Interviewer: A loop tyrosine, ringed by binder side chains, marks this site on an archaeal histidine phosphatase family protein.

The target sequence is: MNNTYYFLRHAATAVDKTKPVSQWVLSEEGKKQAERIAEHNVFQRMDIIICSEEEKAYQTSLFLSKKIEKPVIKFPGLKELNRDASGFLEKDAFEDTVRECMTRLYTSVRGWEKGIDALERFSSAIGELEDTYDRKSIVVVSHGLVINLYLAHLLGMLPEAHERMQQNTFCDFGIVCDGDVLKDIIQTKKTEPRPADQQEGQSAPKE

The starting minibinder is: MLKEEIKELAEKFGMNEEEAEKYLKEKMEEVFDDDFSDLSEDDYELLLKYFARSFLRAIKNGKFEEFFKKKRR

Structure prediction before any mutation:
């Protein structure tokens, strides 16, 4: 039996049009979200805290680290689908770009990383964690697009990745063991789909 | 890279590996509504790898029809 992975989306970020999205940091609301999720019972017995190298994921993981008194380990390959080439996009352009990248996967839209490349990169990083640790409970703090691509792939729902991403948000998590999804990141009960722009704190009210 | 996925598909559908690979490629073209003529060989192989794995997982999970149904919208 291999490791159990708890894939946690980072908390909400503050929009900063002067910087690439990859460099944004948690908003005040994001800090509150991260503090609340750190109190969740599921995370109290984690063996290892892994995060993406992006600052927002690291900041989210620090709340977990403080709560359970374990160090955060930044790990390569867990970054978001790279979206820096387009700069800041207004809501409609952002939503259209996300839809294209998440549904076609093999096309670079507005200079963004291809969805299939992001999926391979993220999958390879999880494979490295599987080779490095044995029978550990590992929280992996990462990002909306890559986590949703990976979970949709494991569920045999890769063509539905975009629709699925609209049904989860900041600090939602899924659980995977031995390639089986034990807890999906989306809920099956009626939850209003969230626009893709709410996934990063862009234009979303009261995050 | 793909050999394990093609072998598994061939066994599940009672076909040889050449037939399974052809079947898989045709289904991928159907799902994406694209012949991928503009795709590099490396990108095509990577896409086919993950398509094949996701397709096999859909079969395992009893979601075969769902895998194809929603992509035509």
């Amino acid at each position: 039996m291999n490791n159990t992975y708890y894939f946690l989306r980072h908390a909400a970020t503050a929009v900063d049009k002067t910087k690439p999205v990859s460099q944004w940091v948690l908003s005040e609301e994001g800090k509150k979200q991260a503090e609340r999720i750190a109190e969740h019972n599921v995370f109290q017995r984690m063996d290892i805290i892994i995060c993406s190298e992006e600052e927002k994921a690291y900041q989210t993981s620090l709340f977990l680290s403080k709560k359970i008194e374990k160090p955060v380990i930044k790990f390569p390959g867990l970054k978001e689908l790279n979206r820096d080439a387009s700069g800041f996009l207004e809501k409609d352009a952002f939503e259209d770009t996300v839809r294209e990248c998440m549904t076609r996967l093999y096309t670079s839209v507005r200079g963004w990383e291809k969805g299939i490349d992001a999926l391979e990169r993220f999958s390879s990083a999880i494979g490295e964690l599987e080779d490095t640790y044995d029978r550990k409970s590992i929280v992996v703090v990462s990002h909306g697009l890559v986590i949703n691509l990976y979970l949709a792939h494991l569920l045999g729902m890769l063509p539905e990745a975009h629709e699925r991403m609209q049904q989860n948000t900041f600090c939602d998590f899924g659980i995977v063991c031995d390639g089986d999804v034990l807890k999906d990141i989306i809920q099956t009960k009626k939850t209003e789909p969230r626009p893709a722009d709410q996934q990063e704190g862009q234009s979303a009210p009261k995050e | 890279m793909l050999k394990e996925e093609i072998k598994e598909l061939a066994e599940k559908f009672g076909m040889n590996e050449e037939e399974a690979e052809k079947y898989l490629k045709e289904k991928m073209e159907e799902v994406f509504d694209d012949d991928f003529s503009d795709l590099s060989e490396d990108d095509y192989e990577l896409l086919l790898k993950y398509f094949a794995r996701s397709f096999l997982r859909a079969i395992k999970n009893g979601k075969f029809e769902e895998f194809f149904k929603k992509k035509r919208r």

How do they meet?

Designer: The binder has 73 residues, so every residue we mention above 100 is the target's. The binder's second helix and the following loop surround that tyrosine, Tyr106. Its third helix crosses Ile116, Glu120 and His153, and its fourth lies against the loop around Pro159. All structures and effects here are computed predictions, plausible but unconfirmed by measurement. Each mutant is compared with the parent, meaning the best design so far.

Interviewer: Is the D34L mutant a stronger binder?

Designer: No, it is predicted to be far weaker. In the binder's loop, Asp34 forms a salt bridge with Arg104 and hydrogen-bonds to Tyr106 while resting against it. Leucine can make neither polar bond, which may be why the mutant has no reliable bound arrangement.

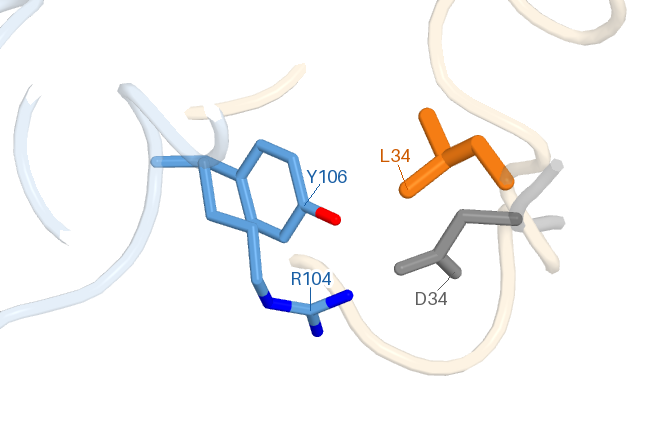
D34L beside target Arg104 and Tyr106, with the old side chain gray, the new one orange and target residues blue. These views use one predicted model apiece and draw its polar contacts as dashes; the text counts only contacts that most of the models share.

Interviewer: Is F32L stronger or weaker than the parent?

Designer: Much weaker, by prediction. Phe32, on the second helix, lies against Arg104 and Tyr106. With leucine the binder cannot be placed with confidence, suggesting that a smaller, branched side chain is a poor substitute for the flat ring.

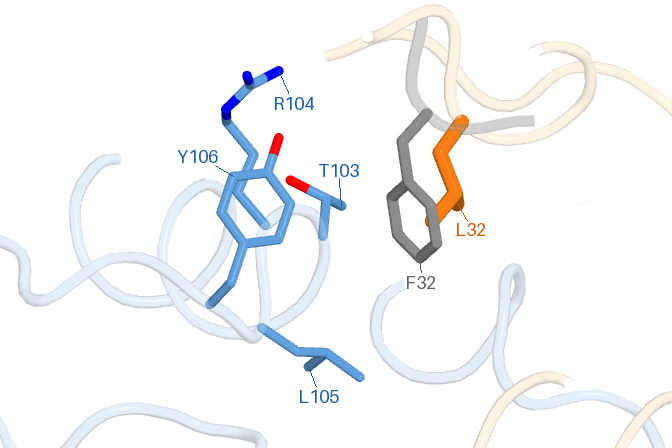
F32L beside target Arg104, Leu105 and Tyr106.

Interviewer: Does F67L strengthen binding?

Designer: No, modelled binding gets weaker. Phe67, on the fourth helix, covers Gly156 and Pro159, whereas leucine touches Met157 instead, and Phe32 also loses contact with Arg104. A broad ring probably fits better over glycine and proline.

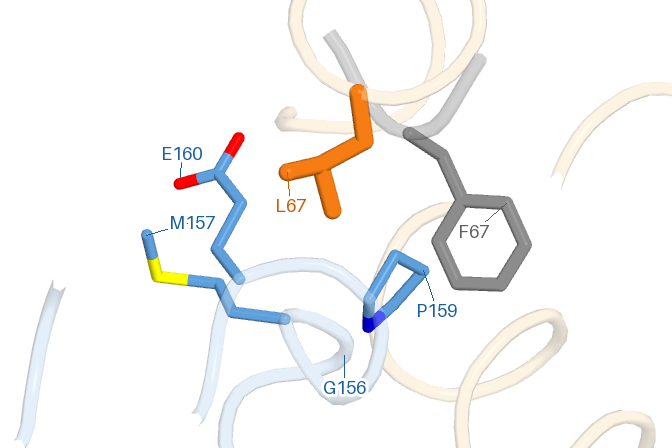
F67L near target Gly156, Met157 and Pro159.

Interviewer: True or false: F36L/D43E/S54A changes binding very little.

Designer: False; predicted binding deteriorates sharply, with no dependable docking. In the parent, loop residue Phe36 touches Tyr106, while on the third helix Asp43 pairs with Lys114 and Ser54 hydrogen-bonds to the Leu158 backbone. The mutant removes a ring, lengthens an acid and deletes a hydroxyl, and any of these could be responsible.

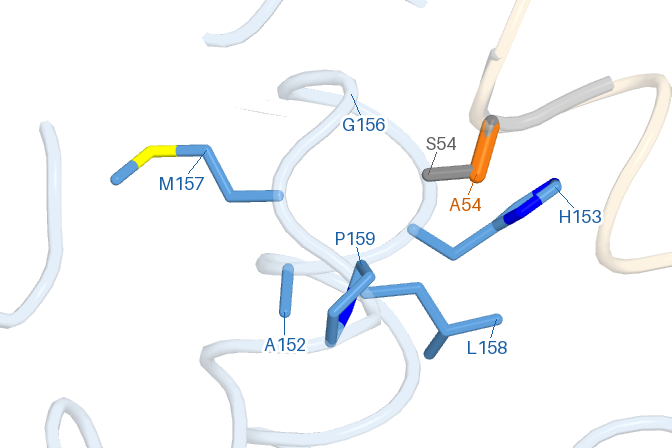
S54A overlaid on the parent's pose, near target His153, Gly156 and Leu158.

Interviewer: Suppose R57N is introduced. What happens to binding?

Designer: It likely improves. Arg57, on the third helix, hydrogen-bonds to the backbone of Leu154 and Gly179. Asparagine still lies against Leu154 and bonds to the backbone of His153 and Leu154. A short amide seems well matched to this nearby backbone, with less flexibility to lose on binding. This mutant becomes the parent.

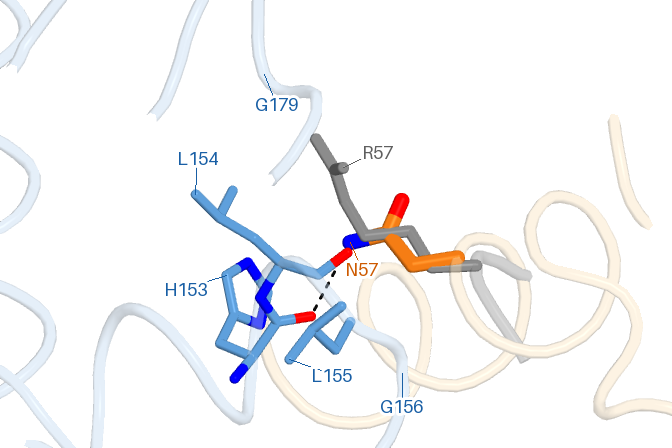
R57N with target His153, Leu154 and Gly179.

Interviewer: Were the binder to carry L47E, how would it fare?

Designer: Likely far worse than the parent. Leu47, on the third helix, nestles among Leu105, Tyr106 and Ile116. Glutamate would bring a charge into that nonpolar patch, and the cost of shedding its water may explain why no convincing complex emerges.

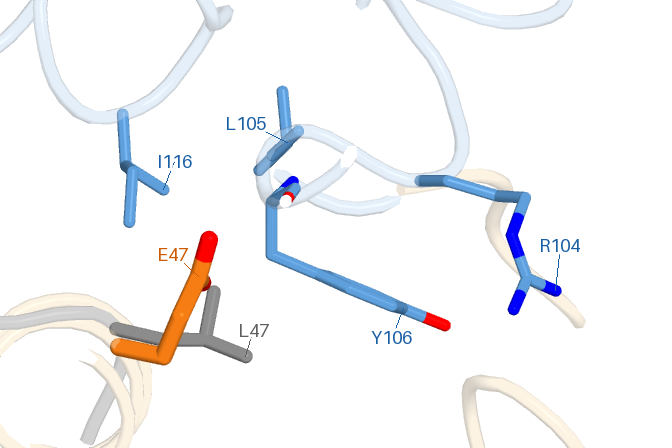
L47E overlaid on the parent's pose, with target Leu105, Tyr106 and Ile116.

Interviewer: Is D43S/Y50F/E65D a stronger binder?

Designer: No, it is expected to bind about as well, so the parent stays. Ser43 replaces the Lys114 salt bridge with a hydrogen bond and removes a negative charge near Asp117. On the third helix, Phe50 lacks tyrosine's hydrogen bond to Glu120 and contact with Ser123, but still meets Leu119, Glu120 and His153. Position 65 has no lasting contact either way. The hydroxyl looks dispensable, though gains and losses could be cancelling.

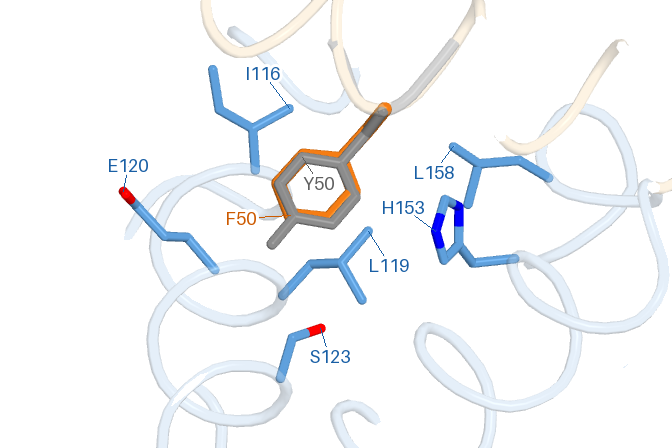
Y50F among target Leu119, Glu120, Ser123 and His153.

Interviewer: Is L46R stronger or weaker than the parent?

Designer: Far weaker in the prediction. Leu46, on the third helix, rests on Ile116 and Glu120. Arginine keeps Ile116 and gains salt bridges to Asp117 and Glu120, but Leu47 loses Ile116, and both Lys49 and Tyr50 lose their polar bonds to Glu120. The new bridges apparently cost the neighbours more than they return.

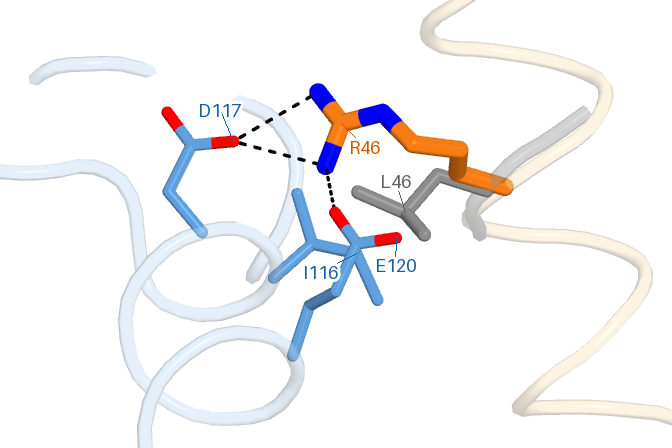
L46R with target Ile116, Asp117 and Glu120.

Interviewer: Does Y50H/S54L/N57K strengthen binding?

Designer: No, computed binding gets much weaker, and the binder's placement becomes uncertain. Histidine puts a more polar ring by Leu119, leucine adds bulk where Ser54 bonds to the Leu158 backbone, and lysine replaces the amide that holds His153 and Leu154. Each is a plausible cost, but they cannot be separated.

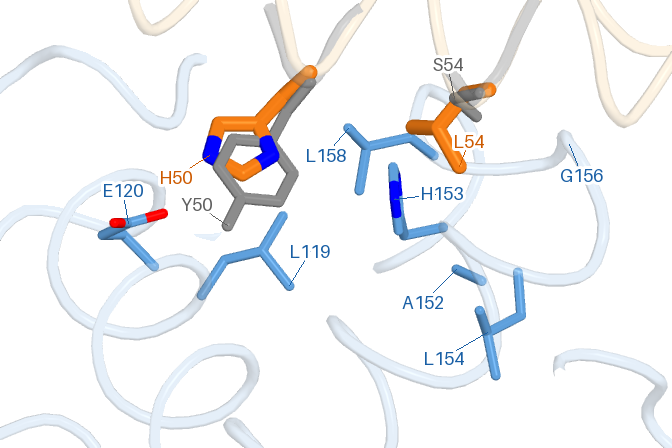
Y50H and S54L overlaid on the parent's pose, near target Leu119, Glu120, His153 and Leu158.

Interviewer: True or false: F32Y/L47F/K63R changes binding very little.

Designer: False; predicted binding improves, and this becomes the parent. Tyr32 keeps Tyr106 and trades packing against Arg104 and Leu105 for Pro159. Phe47 offers a larger nonpolar surface to the same Leu105, Tyr106 and Ile116. On the fourth helix, Arg63 retains lysine's contact with Met157 and adds a salt bridge to Glu160. Fuller packing and charge pairing may both contribute.

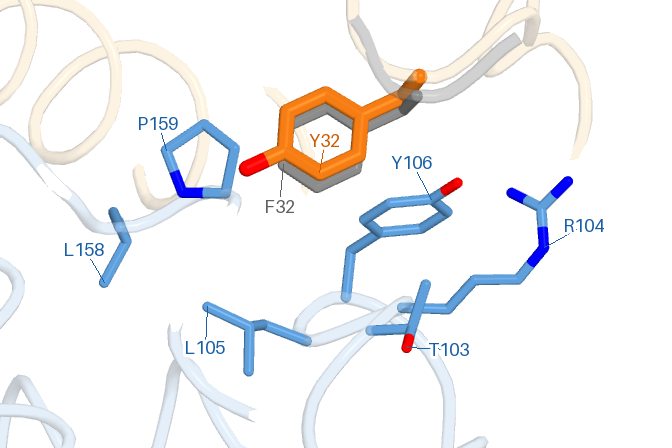
F32Y with target Arg104, Tyr106 and Pro159.

Interviewer: Suppose Y50L/N61L/K71R goes in. What happens?

Designer: Binding likely improves, and all three replacements carry forward. Leu50 gives up Glu120 but stays against Ile116, Leu119 and His153. Leu61 exchanges a hydrogen bond to the Leu155 backbone for packing against that residue. In the binder's tail, where Lys71 has no steady partner, Arg71 lies along Pro159 and Glu160 and bonds to the Pro159 backbone. Asp43 also gains Ile116, while Phe47 loses Leu105. Nonpolar contact and a newly anchored tail could explain the gain, though neither is tested alone.

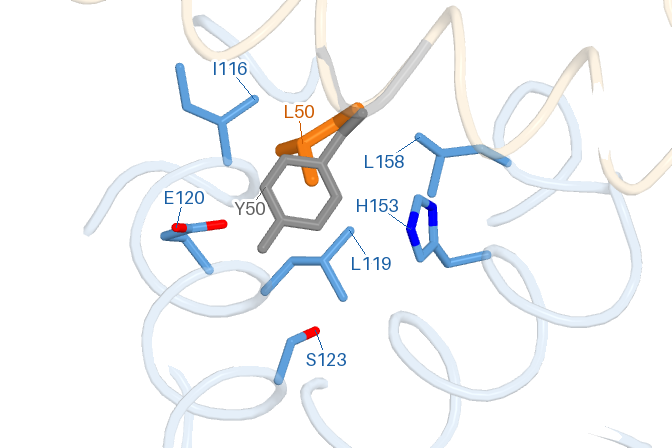
Y50L among target Ile116, Leu119, Glu120 and His153.

Interviewer: How would a binder carrying L9V/R53D/F64M fare?

Designer: Likely on par with the parent, which is kept. Positions 9 and 64 make no sustained target contact, and position 53 touches His153 as either arginine or aspartate, so its charge seems to matter little. Elsewhere, Ser54 gains His153 and Phe47 regains Leu105, while Leu50 loses His153, and hydrogen bonds from Tyr32 to Arg104 and Arg71 to Pro159 disappear. These shifts may balance.

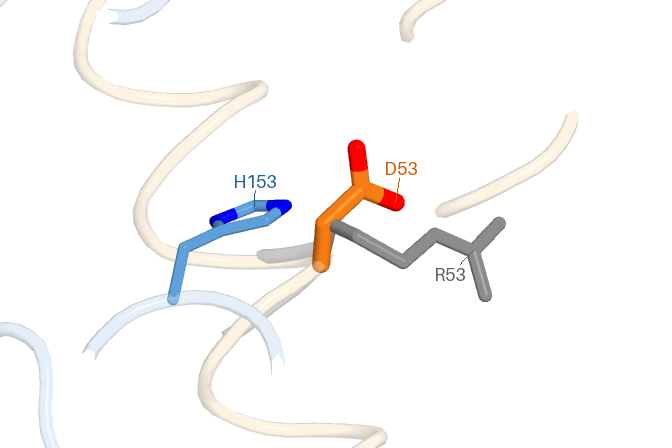
R53D beside target His153.

Interviewer: Is the L39V mutant a stronger binder?

Designer: No, it is modelled to bind about as well and is not retained. This loop position touches Tyr106 with either side chain, and Phe47 picks up Leu105. A smaller nonpolar residue appears sufficient.

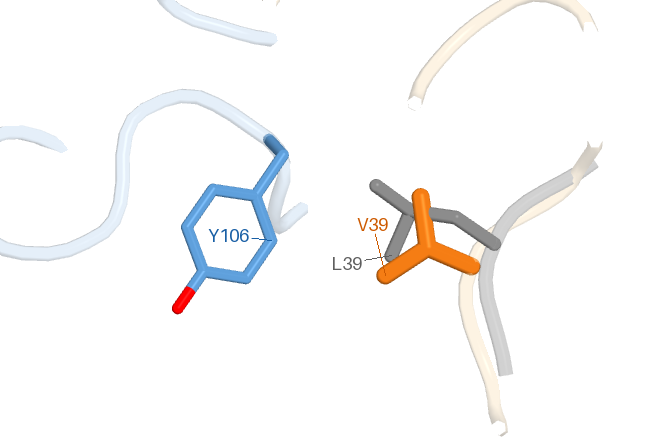
L39V beside target Tyr106.

Interviewer: Is D43F/K60Y/F67I stronger or weaker than the parent?

Designer: Predicted to be far weaker, with no trustworthy bound structure. The replacements remove the charges that pair Asp43 with Lys114 and Lys60 with Asp180, along with the ring over Gly156 and Pro159. Losing that ring echoes F67L, but its share of the damage is unknown.

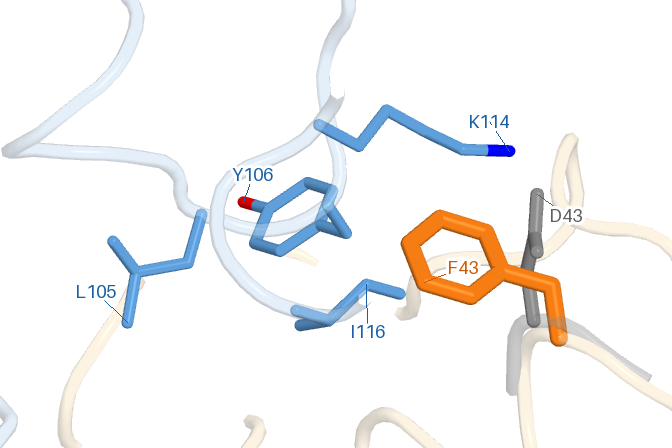
D43F overlaid on the parent's pose, near target Tyr106, Lys114 and Ile116.

Interviewer: Does K60T/E66N/R71Y strengthen binding?

Designer: No, binding is expected to weaken. Thr60 loses the salt bridge to Asp180, and Tyr71 lets go of Pro159 and Glu160. Asn66 removes a negative charge near Glu160 and only grazes it. That relief presumably cannot make up for two lost attachments.

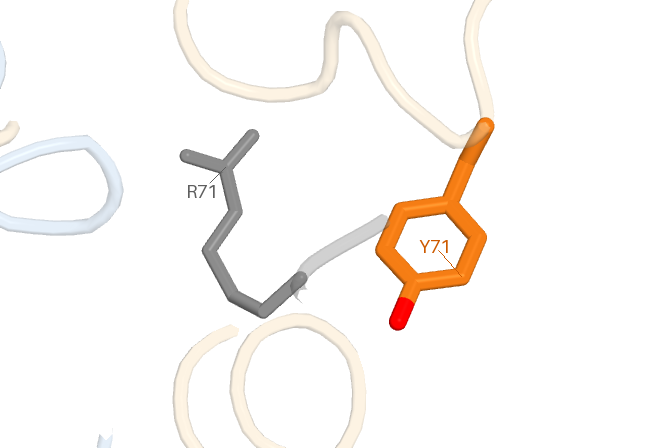
R71Y with the parent overlaid on the mutant's pose and no target residue near enough to draw.

Interviewer: True or false: R53Q/N57Y/R63K changes binding very little.

Designer: False; computed binding deteriorates. Gln53 adds a hydrogen bond to His153, but Tyr57 lies against His153 and Leu154 without asparagine's backbone bond. In this parent Arg63 bonds to the Leu155 backbone and rests on Met157, whereas lysine scarcely reaches either. Arg71 also leaves Pro159. The lost backbone hydrogen bonds are a plausible cause.

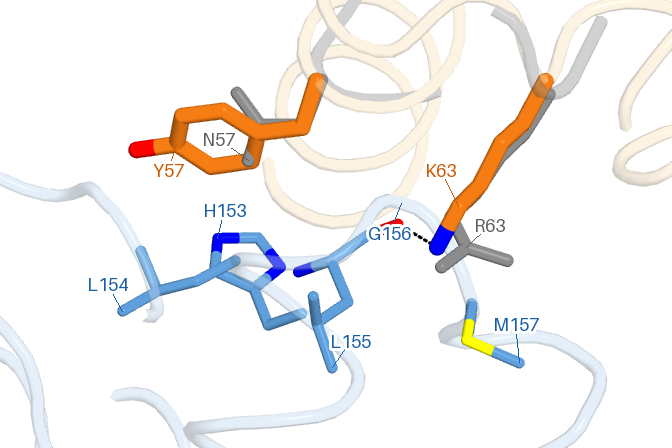
N57Y and R63K with target His153, Leu154, Leu155 and Met157.

Interviewer: Which design comes out best overall?

Designer: The one carrying F32Y/L47F/Y50L/R57N/N61L/K63R/K71R. It is predicted to bind far better than the start, with a confidently modelled interface.

Its sequence is: MLKEEIKELAEKFGMNEEEAEKYLKEKMEEVYDDDFSDLSEDDYELFLKLFARSFLNAIKLGRFEEFFKKRRR

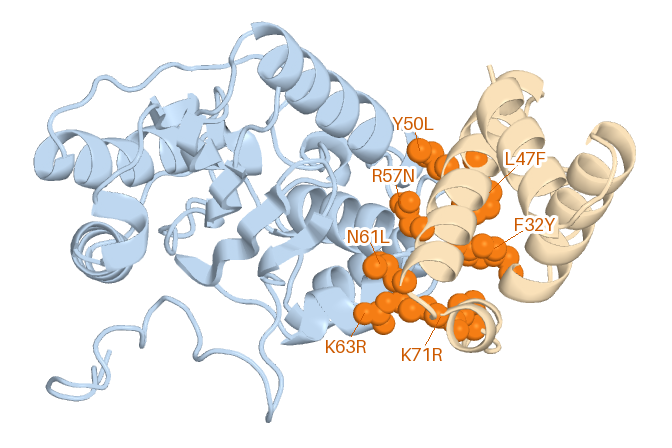
The whole final complex, with the target pale blue, the binder pale orange and side chains that differ from the start as orange spheres.

Interviewer: What does this target want from a binder?

Designer: Around target Arg104 and Tyr106, the predictions favor an aromatic ring at binder position 32 and aspartate at 34, while 39 accepts leucine or valine. Against Ile116 and its neighbours they favor nonpolar packing: leucine at 46, phenylalanine or leucine at 47, and leucine or a six-membered aromatic ring at 50.

Along the target stretch from His153 to Glu160, they favor phenylalanine at 67 and side chains that hydrogen-bond to the backbone, most clearly Asn57. Ser54, Arg63 and Arg71 fit that pattern, with Leu61 against Leu155 and Lys60 paired with Asp180, although the evidence for these comes only from combined replacements.

The predictions argue against swapping the rings at 32 or 67 for leucine, stripping the polar bonds from 34, or putting charge into the nonpolar core, whether glutamate at 47 or arginine at 46, even when new salt bridges form.